A surface made largely of loops poses a chemical problem: a binder must cover exposed nonpolar side chains while satisfying the backbone polar groups between them. The target here, a DUF2141 domain-containing protein from Alteromonadales, offered such a site to a helical minibinder of 63 residues. All complexes were modeled, so structures and binding outcomes alike were predictions, not measurements.

Target sequence: MSKSSLLAVSLLFASMWVNSPTFAADIKLEITEVNAQQSKIYVQLFNGEDNYLNGNALTATYIQAKVGLNIVSFNDVPAGEYAVRFFQDENNNGTLDTNLFGLPSEGYGFSNNAKPNYGPVVYQDAAFTITEDSSTQINHTQIIY

Starting binder: MSEEEIKELKEEAKRLYKMGFPEQAEEMEKTIEEKGSLSEEELEKFVKKTRKLMKEMFGDWYQ

In silico complex, binder last:
Amino acid sequence: MSKSSLLAVSLLFASMWVNSPTFAADIKLEITEVNAQQSKIYVQLFNGEDNYLNGNALTATYIQAKVGLNIVSFNDVPAGEYAVRFFQDENNNGTLDTNLFGLPSEGYGFSNNAKPNYGPVVYQDAAFTITEDSSTQINHTQIIY
Amino acid sequence: MSEEEIKELKEEAKRLYKMGFPEQAEEMEKTIEEKGSLSEEELEKFVKKTRKLMKEMFGDWYQ
């Protein structure tokens, strides 16, 4: 029937209704027990698992390392789910140096103080949620050497 | 493999254990204990497996 070919393809309503802006919050990543101060700490913030797995950071930054407590701040972060990973780049080449055995020769870490447990740290270990309350969210982690 | 190289390899196995990879660390230590050293092929295999784990963990930062 030629008329059946004219059945309206319903426009799937792909409404791009933008939700009202949510309150943004500040994230403070508190990195403890840093041992060296002649290098930078490189930090990546990821919004969601797909971005984390694909290396698509929402933002990346660095700080000059200091012995002991180091704080990395991310301001005006919308409500959502996030993860952080970082490393201390002793030679400022932007990559994680390894020894001849393939192990990191530099400090590193993840949000939530996540550590490998019978396998690599996965997104879910490092994931934390930012809510609409706009308070400062503190994430505590200890650098791993 | 020299005595010093074996010592370094044992230290790396301990480090791998501390990182949270006890099965890989124990496999490496057991091979060294049973054979006294690693062959070049065995070392290469352990390094390759270690690099795979680190690549999964660090992504584009890991070469």

The first candidate, L9I/V47I, changed two binder residues that flanked target Phe101 from helices 1 and 3. This form was predicted to grip the target far more tightly and became the running best. Both isoleucines kept the contact, perhaps fitting the ring more snugly, though their contributions could not be separated.

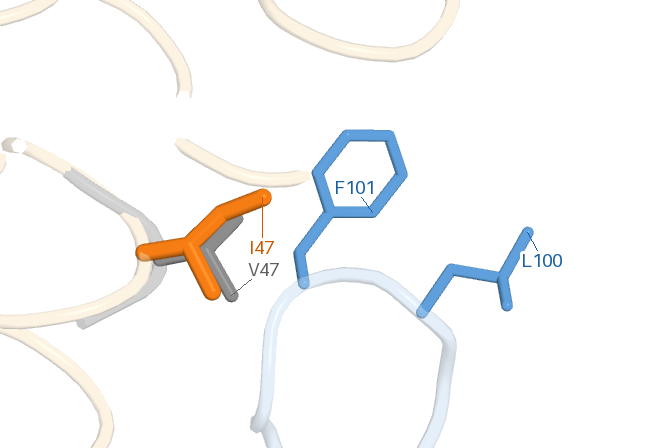
V47I beside target Leu100 and Phe101, with the old side chain gray, the new one orange and target residues blue. These views use one predicted model apiece and draw its polar contacts as dashes; the text goes by what most predictions agree on, which may be fewer bonds.

In R15L/D60E, binder Arg15 had lain against target Leu103 and hydrogen-bonded to the Pro104 backbone, while binder Asp60 had grazed target Asn54 and Gly55. The pair made the binder bind worse in the model. Leu15 kept only the Leu103 contact and Glu60 gained a hydrogen bond to target Gln44, leaving the cause unclear.

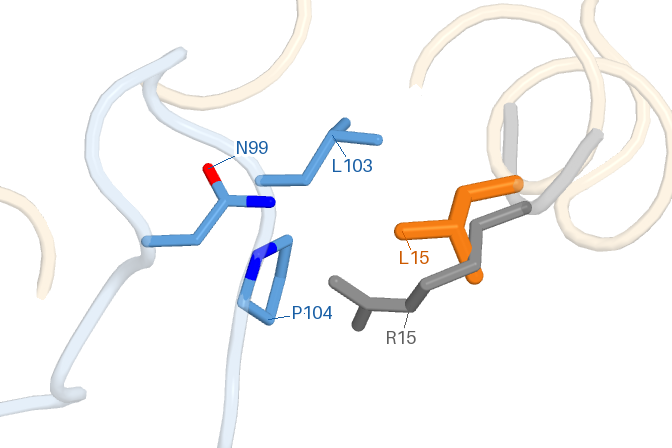
R15L near target Asn99, Leu103 and Pro104.

R15Y/F58H replaced the same arginine along with binder Phe58, which nestled among target Leu96, Pro104, Tyr108 and Phe110. Modeled binding appeared greatly impaired, and no reliable pose emerged. Polar histidine may have suited that greasy hollow poorly, but the tyrosine could also have been responsible.

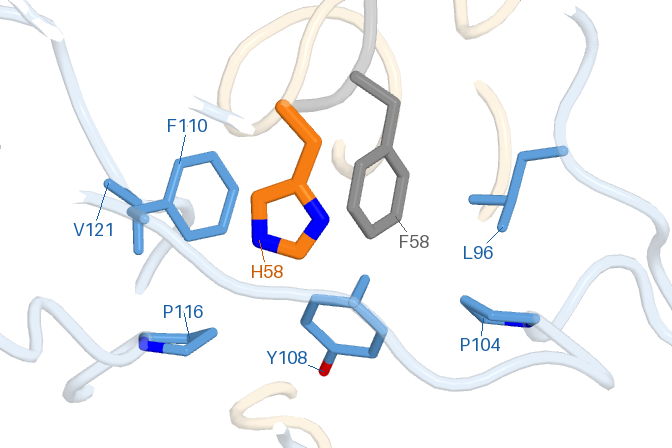
F58H overlaid on the earlier pose, among target Leu96, Pro104, Tyr108 and Phe110.

Binder Trp61, in the tail, touched target Gln44, Arg85, Phe86 and Phe87 and hydrogen-bonded to Gln44 and the Leu96 backbone. The W61I form was predicted to grip more tightly and was carried forward. Ile61 kept the backbone bond and rested on Phe87 and Leu96. The smaller side chain probably let its neighbors settle: binder Asp60 now bonded to Gln44, and the Phe58 backbone to Arg85.

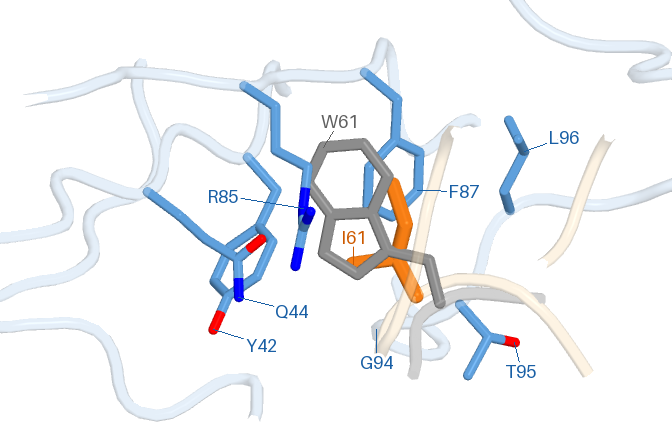
W61I with target Gln44, Arg85, Phe87 and Leu96.

F21R/L53P altered binder Phe21, which covered target Pro116, Gly119 and Pro120, and binder Leu53, which only brushed Pro120. Together they made predicted binding far worse, with no trustworthy pose. A charge on a nonpolar patch and a proline within helix 3 were both plausible causes.

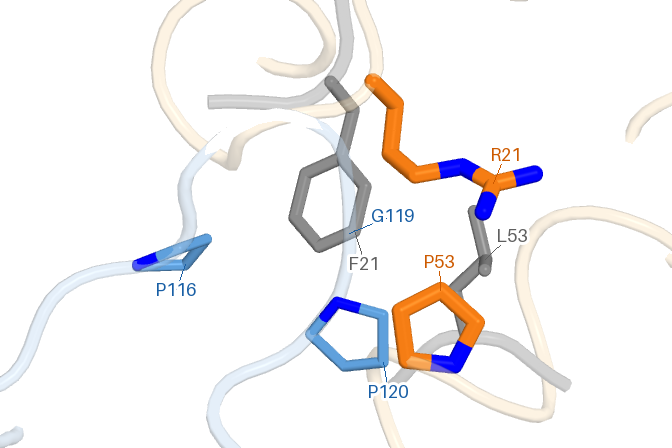
F21R/L53P overlaid on the earlier pose, near target Pro116, Gly119 and Pro120.

The next candidate, M54I, changed a helix 3 methionine lying across target Leu103 and Pro104. It appeared to impair modeled binding severely. Ile54 reached only Pro104, although binder Met19 picked up Leu103. A short, branched side chain probably could not follow the surface as flexible methionine had.

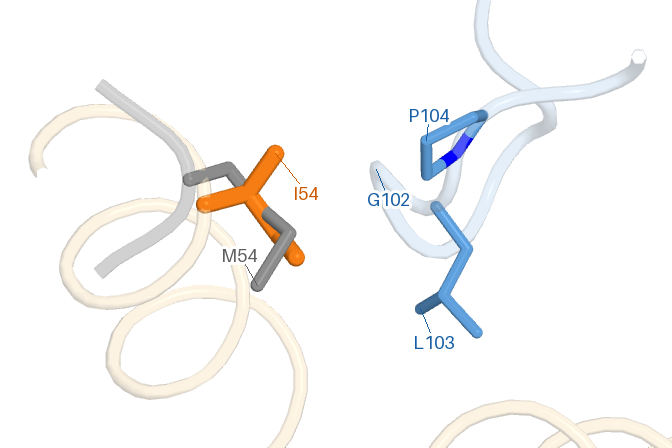
M54I beside target Gly102, Leu103 and Pro104.

L53S addressed binder Leu53 alone, with its faint contact to target Pro120. This form was expected to grip less tightly. Ser53 made no lasting contact, and binder Gly20 and Phe21 lost their links to target Tyr118 and Pro116, respectively. Leucine may therefore have braced the binder's own loop.

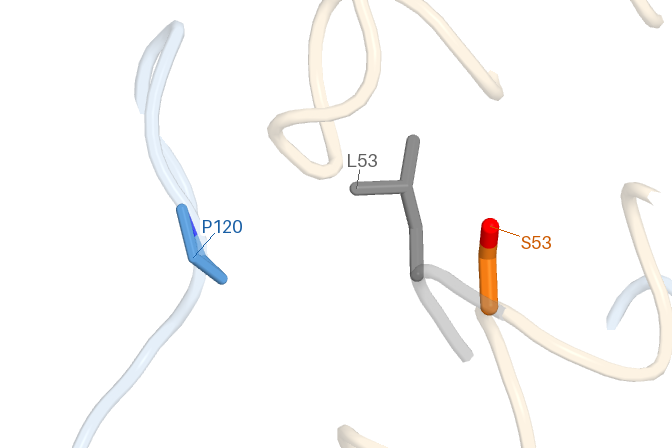
L53S near target Pro120.

In E12K/M57Y, binder Glu12 had hydrogen-bonded to target Asn99 and touched Phe101, while binder Met57 had fitted among target Phe110, Pro116, Pro120 and Val121. The substitutions made computed binding far worse. Lys12 added Leu103 but lost the hydrogen bond, Tyr57 retained only Phe110 and Pro120, and binder Gly20 and Phe21 shed contacts. The rigid ring may have wedged the surfaces apart, though neither change was isolated.

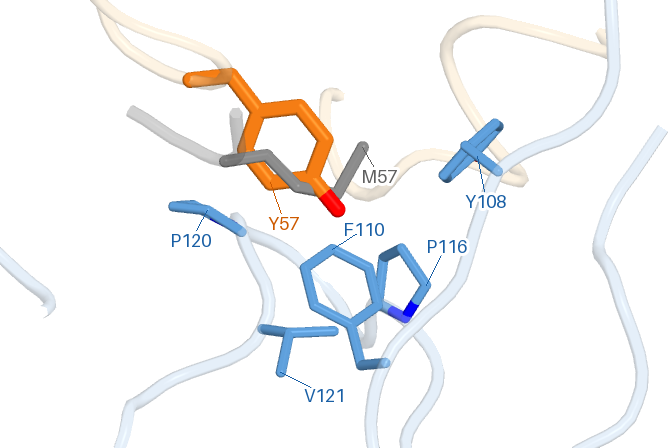
M57Y among target Phe110, Pro116, Pro120 and Val121.

M19V/G20V changed binder Met19, resting on target Pro104 and Tyr108, and binder Gly20, backbone-bonded to target Tyr118. The model showed greatly impaired binding. Val19 merely skimmed Pro116, Val20 bonded to Gly119 instead, and binder Phe21 lost two partners. Two branched residues probably distorted the turn after helix 1.

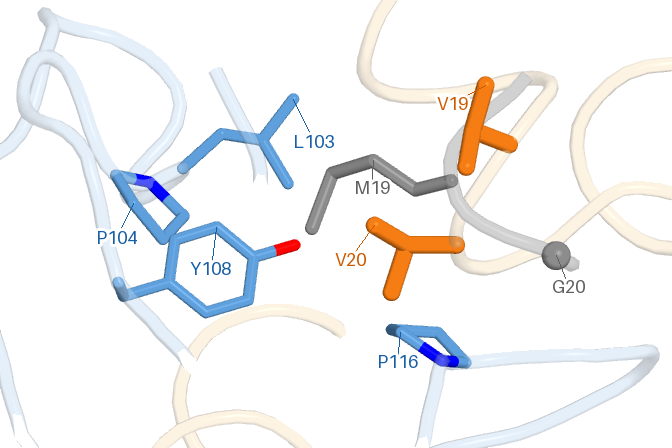
M19V/G20V near target Leu103, Pro104, Tyr108 and Pro116.

R15Y/L53W put aromatic rings in place of binder Arg15, on target Leu103 and Pro104, and binder Leu53, at the edge of Pro120. Its predicted grip was far looser. Tyr15 preserved the arginine's contacts and Trp53 still only grazed Pro120, but binder Met19 lost Pro104 and Met54 lost Leu103, suggesting that added bulk displaced neighbors.

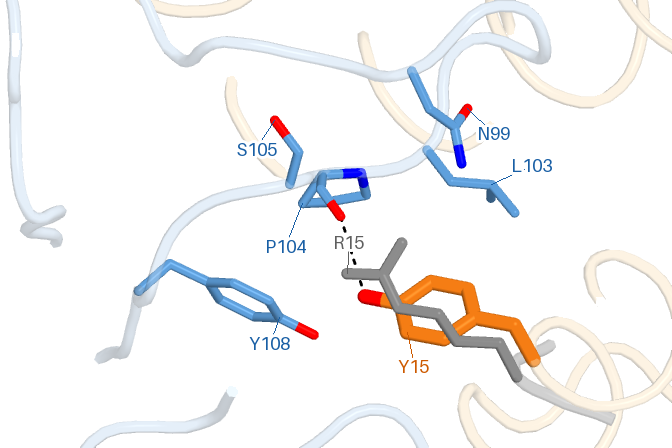
R15Y with target Leu103, Pro104 and Tyr108.

F21L again replaced the binder ring covering target Pro116, Gly119 and Pro120. It made predicted binding worse. Leu21 missed Pro120, and binder Met19 left target Tyr108. A broad, flat face apparently served this proline-rich patch better than nonpolar character alone.

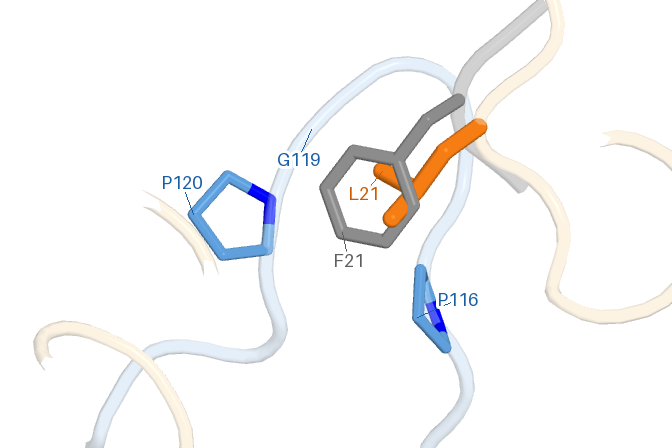
F21L against target Pro116, Gly119 and Pro120.

Another candidate, R15Q, tested the binder arginine's hold on target Leu103 and the Pro104 backbone by itself. Modeled binding appeared essentially unaffected. Gln15 scarcely reached Leu103 and lacked the hydrogen bond, implying that neither that bond nor the charge was essential.

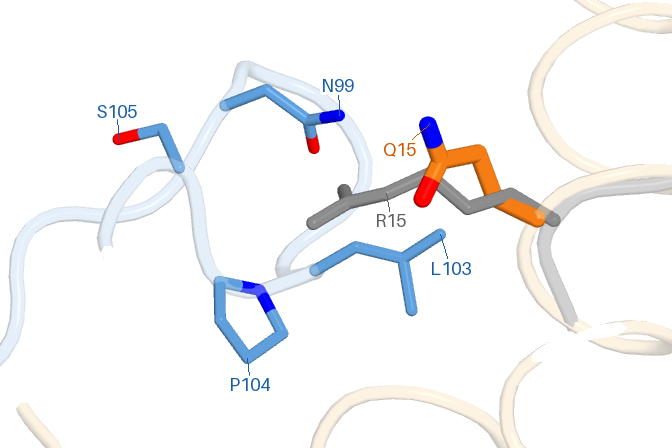
R15Q near target Leu103 and Pro104.

R15W exchanged that same arginine, beside target Leu103 and Pro104, for tryptophan. This form was computed to grip far less tightly. Trp15 touched Leu103, but binder Met19 lost both Pro104 and Tyr108. Since glutamine had been tolerated, crowding was a likelier explanation than the missing bond.

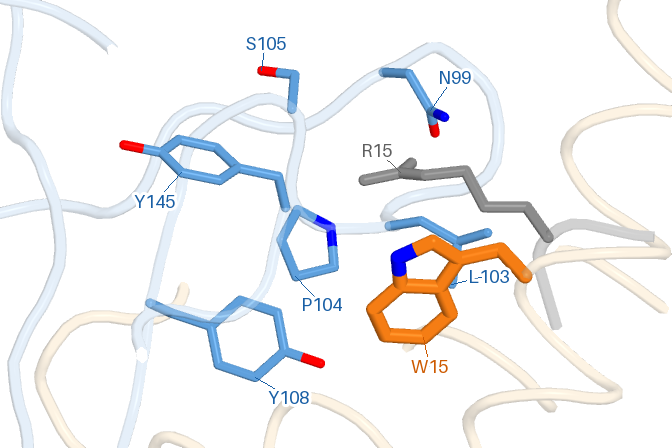
R15W with target Leu103, Pro104 and Tyr108.

E12D/E56Q changed binder Glu12, on target Asn99 and Phe101, and binder Glu56, in marginal contact with target Pro120 and Val121. The pair made little difference to predicted binding and was not kept. Asp12 retained the Asn99 bond and added Leu103, while Gln56 settled on Pro120. Gains and losses around Phe101 and Leu103 may have canceled.

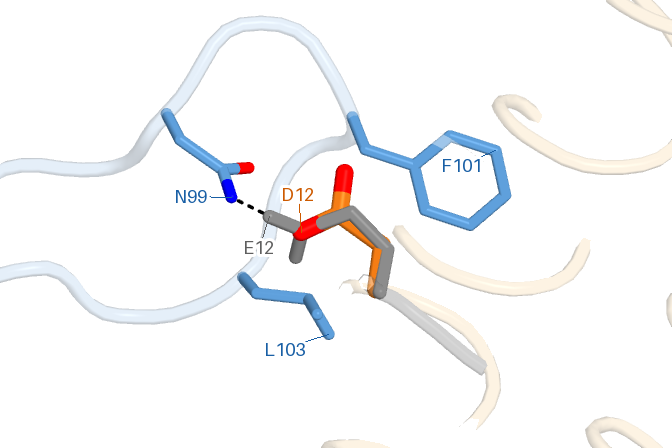
E12D with target Asn99, Phe101 and Leu103.

E12N/E23N replaced two binder glutamates, one at target Asn99 and Phe101, the other against target Tyr118. It appeared to enhance modeled binding and became the running best. Asn12 kept its contacts and added Leu103, while Asn23 stayed on Tyr118. Neutral amides may have been easier to bury than charges, but neither could be credited alone.

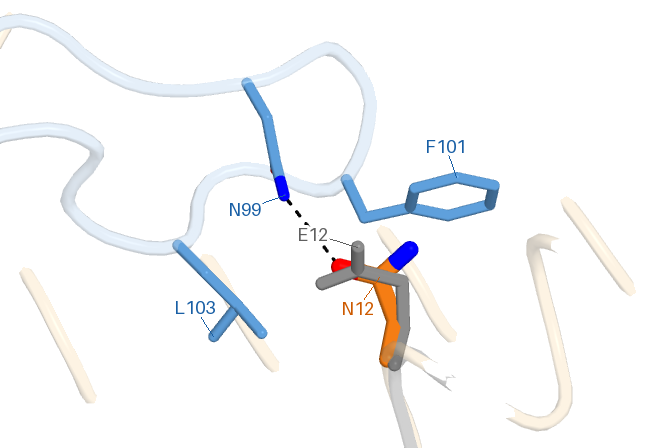
E12N with target Asn99, Phe101 and Leu103.

N12M/R51Y changed that new Asn12, bonded to target Asn99, and binder Arg51, which touched target Gly102. This form was predicted to grip less tightly. Met12 still met Phe101 and Leu103 but lost the bond, Tyr51 found no stable partner, and binder Leu43 left Phe101. Any of these losses could have mattered.

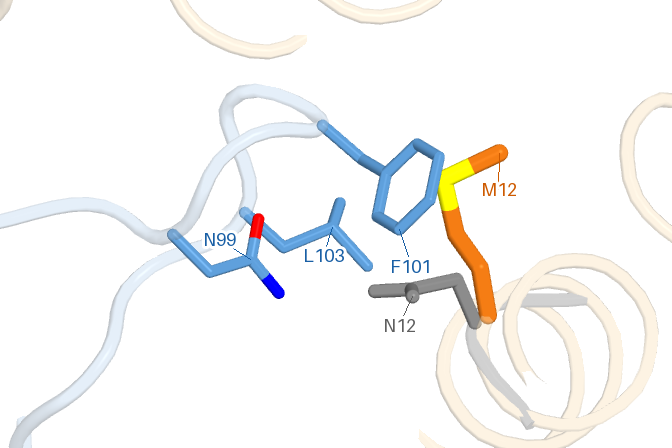
N12M near target Asn99, Phe101 and Leu103.

In P22A/L43F, binder Pro22 had leaned on target Tyr118 and binder Leu43 on target Phe101. The substitutions made expected binding far worse. Ala22 hardly reached Tyr118, Phe43 stayed on Phe101, and binder Arg51 lost Gly102. A slacker start to helix 2 or crowding around Phe101 could have explained it.

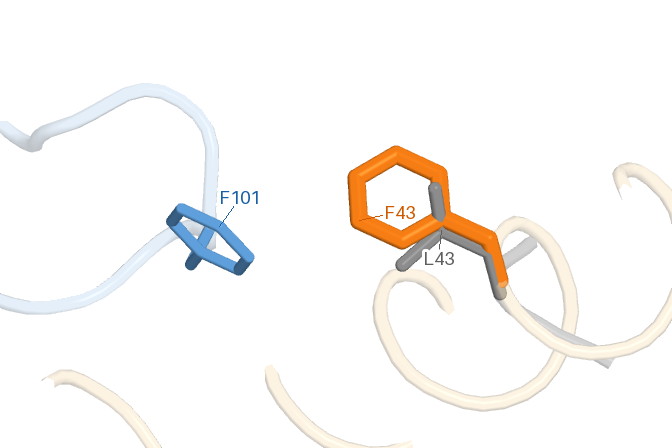
L43F beside target Phe101.

The overall best carried L9I/E12N/E23N/V47I/W61I. It had a confidently modeled interface and was predicted to bind far better than the starting design.

Final binder: MSEEEIKEIKENAKRLYKMGFPNQAEEMEKTIEEKGSLSEEELEKFIKKTRKLMKEMFGDIYQ

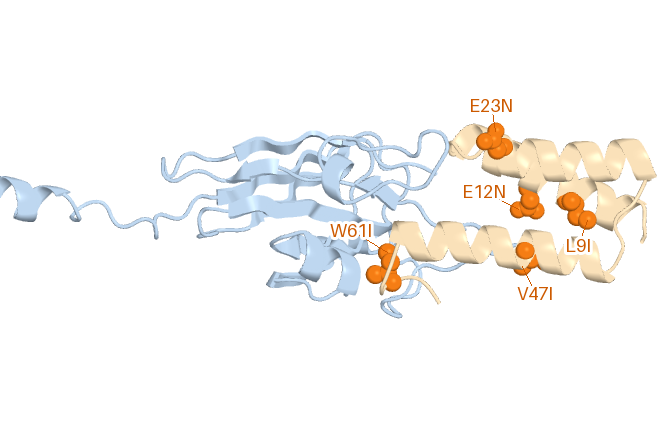
The whole final complex, with the target pale blue, the binder pale orange and side chains that differ from the start as orange spheres.

The predictions favored close-fitting nonpolar side chains: binder Ile9, Leu43 and Ile47 around target Phe101, flexible Met19 and Met54 over target Pro104, Met57 and Phe58 against target Phe110, and compact Ile61 on target Phe87 and Leu96. The target loop from Pro116 to Pro120 was best served by the binder's Gly20, aromatic Phe21 and Pro22, probably braced by Leu53. Among polar positions, the favored design had a short hydrogen-bonding residue at 12 for target Asn99, Asn23 on target Tyr118, and Asp60 for target Gln44 and Arg85, while position 15 accepted arginine or glutamine. The clearest things to avoid were tryptophan at 15, isoleucine at 54 and smaller side chains at 21 or 53. On evidence from paired substitutions only, the models also disfavored branching at 19 and 20, proline within helix 3, tyrosine at 57 and histidine at 58.